The target is an SMI1/KNR4 family protein from an unclassified Streptomyces.

Target sequence: MSANGSGDGVRAGGEPFVVGGLPVPPELAGLIRAGKWVPPAADVLRRIFDDEPVQPCFYSESVLVRENRDWHTETDPVWLGDPADERNEGIVPERSLSIADLGPDMPVMLDYRESLTAPRVLYMNDTVWVQVAANVGQFIDLLYPDGIS

Starting nanobody, numbered sequentially along the chain: QVQLVETGGGLVQPGGSLRLSCTASGFALSKHRMNWVRQAPGKGLEWLSLISKAGNKTSYADSVKGRFTISRDNAKNTLYLQMNSLQPDDTAVYFCARGLLRLRSRLKEDDGHWGQGTQVTVSS

Structure prediction before any mutation:
């Protein structure tokens, strides 16, 4: 265990969790850093998402950083959802963060296009990006209706 | 147990046709949008085509549009790629995949999200 004073100080006033210039909402960052950002039971996921999860993965801090580094360089328009479908919210890779994958290839994204502090929660439903929650707090309430821990 | 197996590759002359199949076991193909990708010798992965869960929506990379047709038979748990007007530049290993966003991060240690691939060689 390393007990050092990084920056010559204790952790008071520590840095926010920022990935690719996008701040992870504090409630979510807390869950991730506490190791409590984990998939709920499959029936909860099926209720929230109109889709079948397969080995869902909720990202640890290191996975989130790695996956989004790759995601932010994505340029292939196939990832934007079907532009001809009016249900498609679309996605902007550099204005979003993947935080989970319901597997396979059913990512859950924070969408920062309208707010840096209160991103929406979207996921890829087949060929379209759809909103599943208006903000992270609402999403966490959906995931853990009986509370965390 | 969860597995995707590609078949139908082989050697074909320029201008020829092949039909690739991808059979899923251990899961219902109908619950997943599906993709075909390829990897030419010495190159990275190239996405080719996507098909929706029901098969009613498709998309194609410009390099194959008009020549390749993706389809699925959910009752047979099978995905298809009909390849027409094949050219030497189509020479590659072809994979079916249930994931696009995880392709780069999962290529080395992924479980059953990718098939093992089938070789297509277009040469006289």
């Amino acid at each position: 265990m390393s007990a050092n004073g990084s920056g010559d100080g204790v952790r008071a006033g520590g840095e926010p969790f920022v990935v690719g210039g996008l701040p992870v909402p504090p409630e979510l960052a807390g869950l991730i850093r506490a190791g409590k950002w984990v998939p709920p039971a499959a029936d909860v996921l099926r209720r929230i998402f109109d889709d079948e999860p397969v080995q869902p993965c909720f990202y640890s801090e290191s996975v989130l950083v790695r996956e989004n580094r790759d995601w932010h360089t994505e340029t292939d328009p196939v990832w934007l959802g079907d532009p001809a479908d009016e249900r498609n919210e679309g996605i902007v890779p550099e204005r979003s963060l993947s935080i989970a994958d319901l597997g396979p290839d059913m990512p859950v994204m924070l969408d920062y296009r309208e707010s840096l502090t209160a991103p929406r929660v979207l996921y890829m439903n087949d060929t379209v990006w759809v909103q599943v929650a208006a903000n992270v707090g609402q999403f966490i309430d959906l995931l853990y209706p009986d509370g965390i821990s | 147990q969860v597995q995707l197996v590609e078949t139908g590759g082989g050697l074909v002359q320029p201008g020829g046709s092949l039909r690739l199949s991808c059979t899923a076991s251990g899961f219902a193909l109908s619950k997943h949008r599906m993709n075909w990708v390829r990897q030419a010798p010495g190159k990275g992965l190239e996405w080719l085509s996507l098909i929706s869960k029901a098969g009613n929506k498709t998309s194609y990379a410009d390099s194959v549009k008009g020549r390749f047709t993706i389809s699925r038979d959910n009752a047979k748990n099978t995905l298809y790629l009909q390849m027409n007007s094949l050219q030497p530049d189509d020479t590659a290993v072809y994979f079916c995949a249930r994931g696009l966003l995880r392709l780069r991060s999962r290529l080395k240690e992924d479980d059953g999200h990718w098939g093992q691939g089938t070789q297509v060689t277009v040469s006289s």

All structures here were predicted, and every verdict on binding was computed from their interfaces rather than measured.

## Round 1: H32F

The first replacement, H32F in the binder's CDR1, was favored by the calculation. Histidine had only grazed target V54, whereas phenylalanine packed against both V54 and P104. A nonpolar ring probably suited these two hydrocarbon side chains better than a polar one. Although binder R104 lost a hydrogen bond to the backbone of target D70, the variant became the incumbent, the best design so far and the basis for further changes.

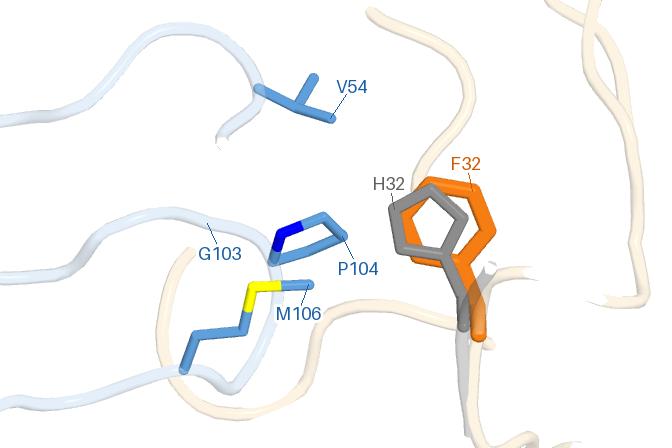
H32F, with the old side chain in gray, the new one in orange, and target V54, G103, P104 and M106 in blue. Only one of the repeated predictions is pictured each time, with dashes for its possible hydrogen bonds; the text follows the consensus of the predictions, so the two can differ.

## Round 2: F32Y, K53R, L103V

With F32Y, K53R and L103V, one in each CDR, the modelled interface deteriorated sharply. In the incumbent, F32 lay against target V54 and P104, K53 formed a salt bridge with target D51, and L103 had no stable partner. The variant could not be placed reliably, so its contacts offered no explanation.

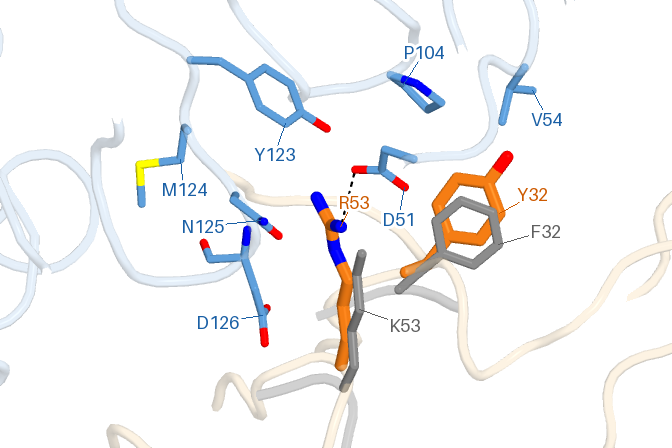
K53R and F32Y, with target residues including D51, V54, P104 and D126.

## Round 3: L50Y, R102K, R104Q

The calculation strongly disfavored L50Y in CDR2 combined with R102K and R104Q in CDR3. Binder L50 had packed against target V78, while the two arginines had paired with target D101 and E74, respectively. Glutamine cannot form a salt bridge, which may have mattered, but no dependable pose emerged to separate the three effects.

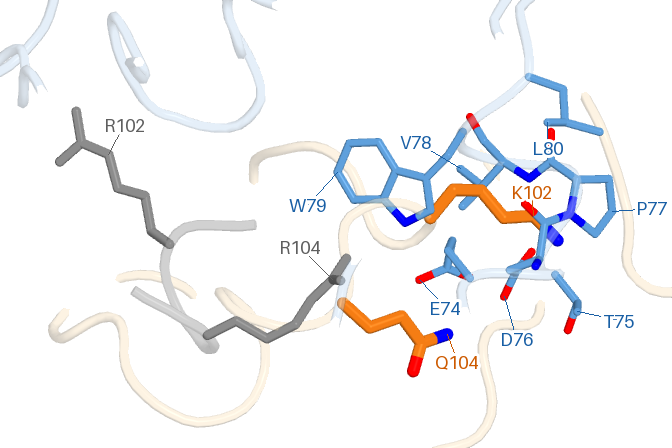
R102K and R104Q laid onto the earlier design's pose, with target E74 through L80.

## Round 4: R33F, K53R, L107I

Together, R33F in CDR1, K53R in CDR2 and L107I in CDR3 were disfavored. R33 had contacted target M124 and D126; phenylalanine gave up a hydrogen bond to the D126 backbone but extended the packing to W79, D105 and T127. R53 added a hydrogen bond to target N125, and binder position 107 remained without a steady contact. The binder also shifted, losing contacts with target V78, W79 and D101 made by its W47, L101 and R102. Those losses may have outweighed the gains.

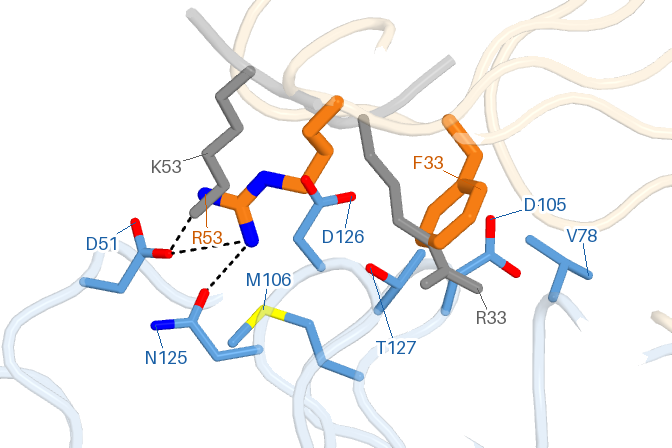
R33F and K53R, with target residues including D51, D105, N125 and D126.

## Round 5: R33P

R33P alone made the modelled interface deteriorate severely. Proline still touched target D126, but lost arginine's hydrogen bond to that residue's backbone and its packing with M124. The salt bridge from binder R102 to target D101 also disappeared. Proline was probably too short to cover this surface, and it may have constrained CDR1 unfavorably.

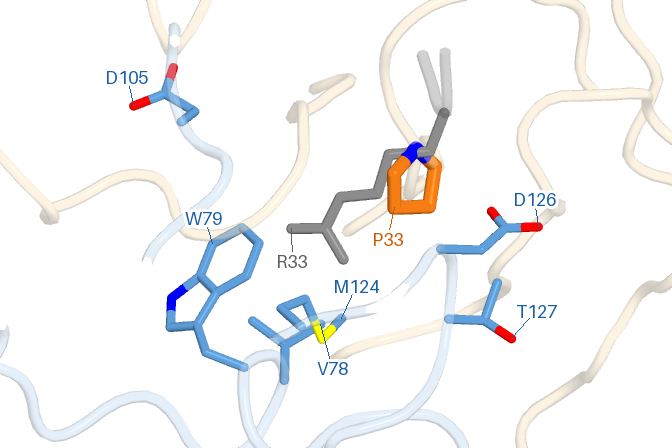
R33P, with target residues including W79, D105, M124 and D126.

## Round 6: S52Q, R98Y, H113L

S52Q in CDR2, with R98Y and H113L in CDR3, was heavily disfavored. Binder S52 had brushed target D126 and T127, while R98 and H113 had both rested against target P104. The variant had no trustworthy pose, leaving the cause unresolved.

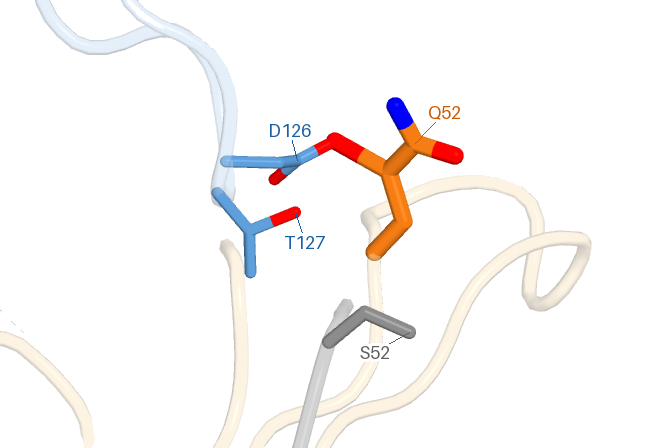
S52Q, with target D126 and T127.

## Round 7: A54S, D110Y

The modelled interface deteriorated with A54S in CDR2 and D110Y in CDR3. Neither original residue had a steady contact; now serine grazed target D126 and tyrosine packed against target P104. The pose shifted, and binder R33 gained a salt bridge to target D105, but W47, L100 and R102 of the binder each lost an interaction. New contacts apparently came at the expense of existing ones.

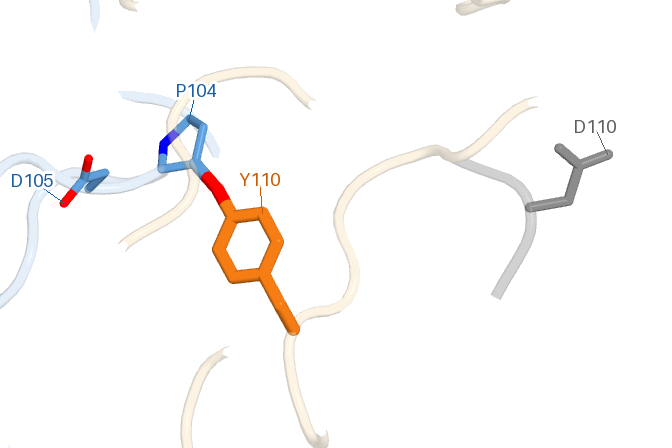
D110Y with target P104 and D105, the old binder laid onto the new pose.

## Round 8: L100N

A single CDR3 replacement, L100N, was strongly disfavored by the calculation. Leucine had packed against target V78 and W79 while its backbone hydrogen-bonded to target D105. With asparagine, the binder could not be positioned with confidence. The two side chains are similar in size, so the likely problem was a polar amide facing a hydrophobic patch.

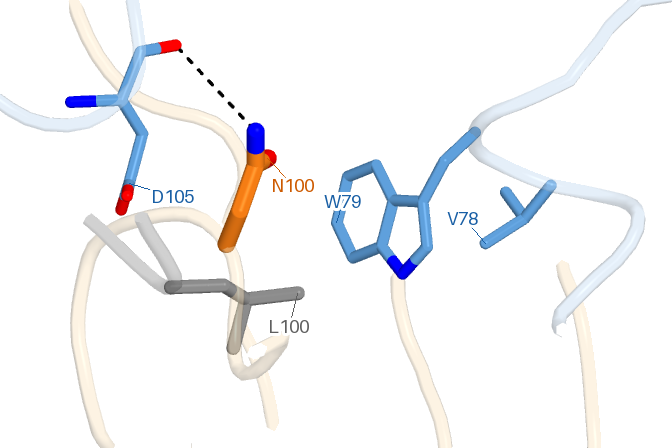
L100N, with target V78, W79 and D105.

## Round 9: K53N, R106S

Pairing K53N in CDR2 with R106S in CDR3 caused a large deterioration of the modelled interface. K53 had paired with target D51 and contacted D126, whereas R106 had no regular partner. Removing two positive charges near an acidic surface was plausibly costly, though the new pose was too uncertain to confirm this.

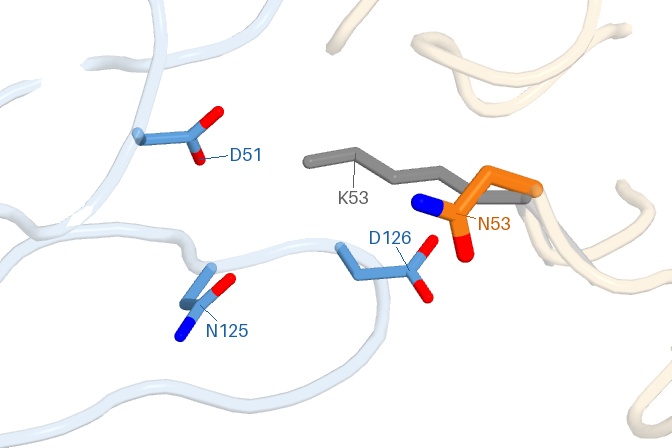
K53N laid onto the earlier design's pose, with target D51, N125 and D126.

## Round 10: R33F, S52N, L101R

The modelled interface improved with R33F, S52N and L101R, one in each CDR, and all three joined F32 in the incumbent. In a shifted pose, F33 reached beyond arginine's packing partners, target M124 and D126, to W79, D105 and T127. Where serine had made only glancing contact, N52 packed against target D126 and T127 and hydrogen-bonded to D126. R101 exchanged leucine's packing and backbone hydrogen bond for a salt bridge with target D101.

R33F had also been in the disfavored set of round 4, so its companions seemed to matter, but no single replacement could be credited.

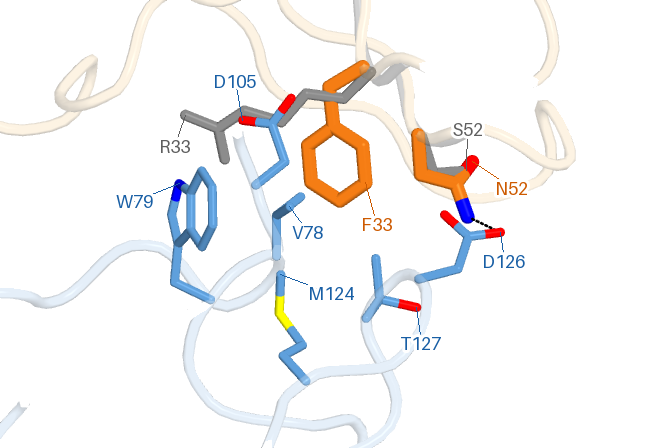
R33F and S52N with target residues including W79, M124, D126 and T127, the old binder laid onto the new pose.

## Round 11: L103V

On its own, L103V in CDR3 was favored and carried forward. Leucine had found no steady partner, but valine packed against target D70 and E74, perhaps because a compact side chain fitted there more easily. Among other adjustments, binder R104 took over from R102 in pairing with target E67. The same replacement had been discarded in round 2, which showed how a combination can hide a useful change.

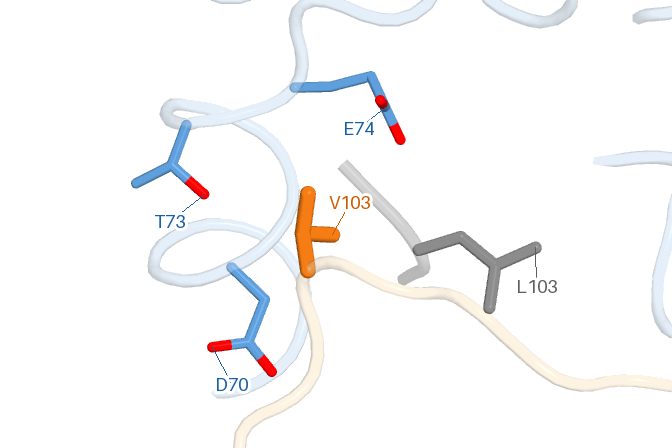
L103V with target D70, T73 and E74, the old binder laid onto the new pose.

## Round 12: K53L

The calculation disfavored K53L in CDR2. Leucine preserved the packing and backbone hydrogen bond with target D126, but could not replace lysine's salt bridge to D51. Binder K31 also lost touch with target V54. The simplest inference was that positive charge mattered at binder position 53.

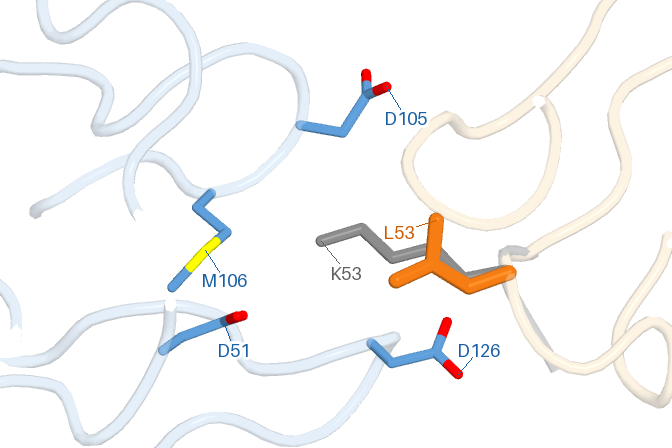
K53L, with target D51, D105, M106 and D126.

## Round 13: S59Y

With S59Y in CDR2, the modelled interface deteriorated greatly. Serine's hydrogen bond to target D76 gave way to tyrosine packing against V78. The binder moved, gaining contacts through K31 and K57 but losing those from V103 to target E74 and from R104 to target E67. Both side chains carry a hydroxyl, but the bulky ring probably could not put it in the same place.

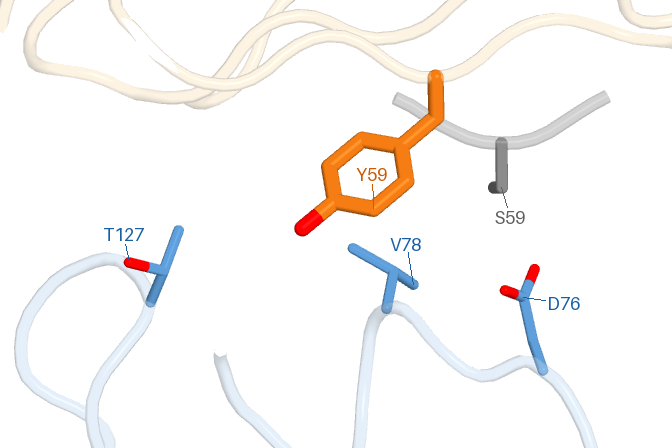
S59Y, with target D76, V78 and T127.

## Round 14: F32Y

Tested alone, F32Y in CDR1 was disfavored. Either ring packed against target P104, and the added hydroxyl found no hydrogen-bonding partner on the target. Gains and losses elsewhere gave no clear explanation, although a preference for a nonpolar ring would agree with round 1.

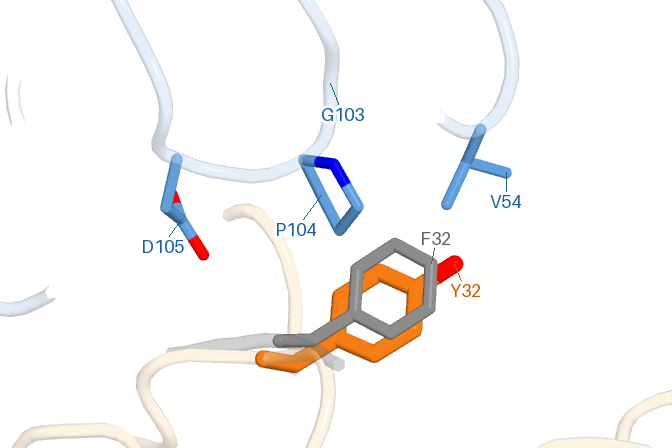
F32Y, with target V54, G103, P104 and D105.

## Round 15: K53R, D110Y

K53R in CDR2 and D110Y in CDR3 were jointly favored by the calculation and entered the incumbent. Arginine, with its broad charged head, kept lysine's contacts and added a salt bridge to target D126 and a hydrogen bond to N125. Unlike the unengaged aspartate, Y110 packed against target E67 and hydrogen-bonded to it. Both replacements had appeared in disfavored sets on an earlier incumbent, and neither was tested alone, so their shares of the gain remained unknown.

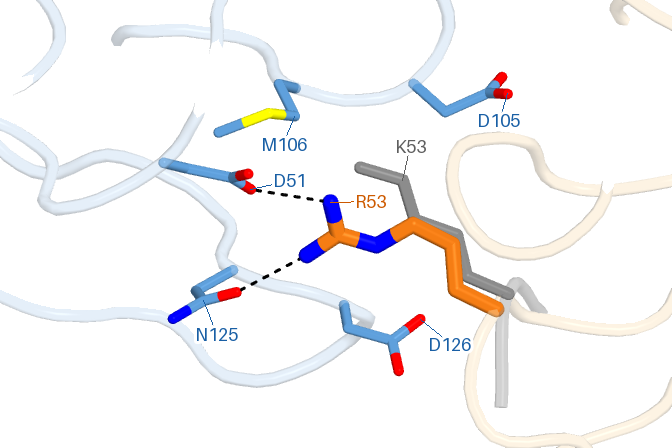
K53R, with target residues including D51, N125 and D126.

## Round 16: R53L, G99W, V103K

R53L in CDR2, with G99W and V103K in CDR3, made the modelled interface deteriorate steeply. L53 lost the salt bridges to target D51 and D126 and the hydrogen bond to N125. W99 merely exchanged glycine's faint contact with target P104 for one with D105, and K103 lost valine's packing against target D70. The pose also shifted. Round 12 suggested that leucine at position 53 explained part of the decline.

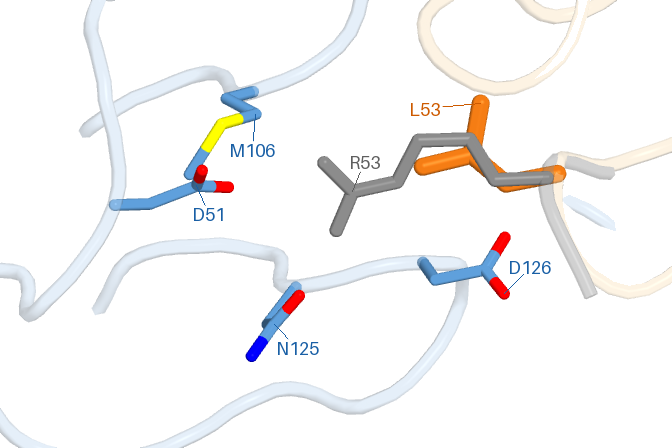
R53L, with target D51, M106, N125 and D126.

## Round 17: K31H, F33L, R104Y

K31H and F33L in CDR1, together with R104Y in CDR3, were strongly disfavored. In a shifted pose, L33 retained only target D105 from the broad patch that phenylalanine had covered. H31 lost a light touch on target E52, and Y104 lost arginine's packing against target T73. The missing ring at position 33 was a plausible cause, but it was not isolated.

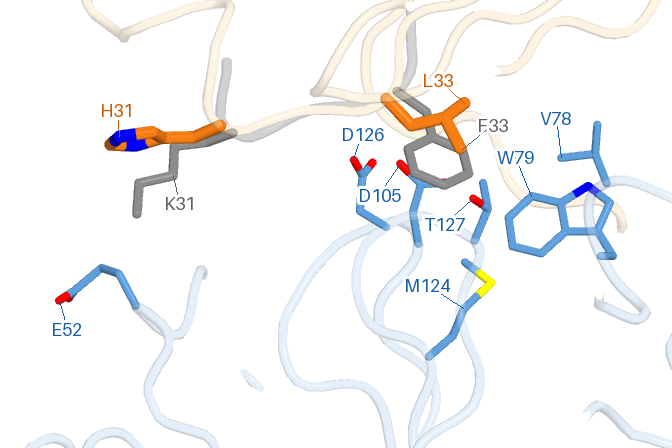
F33L and K31H, with target residues including E52, W79, D105 and M124.

## The final design and its lessons

The incumbent from round 15 was the best overall, strongly favored over the start and with a confidently predicted interface. It carried H32F, R33F, S52N, K53R, L101R, L103V and D110Y.

Final sequence: QVQLVETGGGLVQPGGSLRLSCTASGFALSKFFMNWVRQAPGKGLEWLSLINRAGNKTSYADSVKGRFTISRDNAKNTLYLQMNSLQPDDTAVYFCARGLRRVRSRLKEYDGHWGQGTQVTVSS

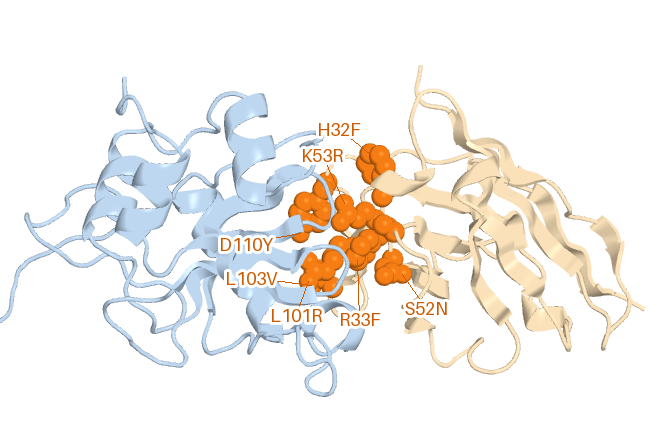
The final complex, with the target in pale blue, the binder in pale orange, and side chains that differ from the start as orange spheres.

Against this target, the predictions favored nonpolar rings in CDR1: F32 against target V54 and P104, and, with suitable companion replacements, F33 across target W79, D105, M124, D126 and T127. In CDR2 they favored a positive side chain at position 53 facing target D51, and compact hydrogen-bonding residues, with N52 meeting target D126 and S59 meeting target D76. Binder L50 supplied hydrophobic cover for target V78 and W79.

The favored CDR3 faced the acidic stretch of target E67, D70 and E74. It offered positive charges from R101, R106 and K108, a small hydrophobic residue in V103, and a hydrogen-bonding ring in Y110.

Single replacements gave the clearest evidence on what to avoid. The predictions disfavored a more polar ring at binder position 32, proline at 33, uncharged leucine at 53, bulky tyrosine at 59 and, in the earlier pose, polar asparagine at 100.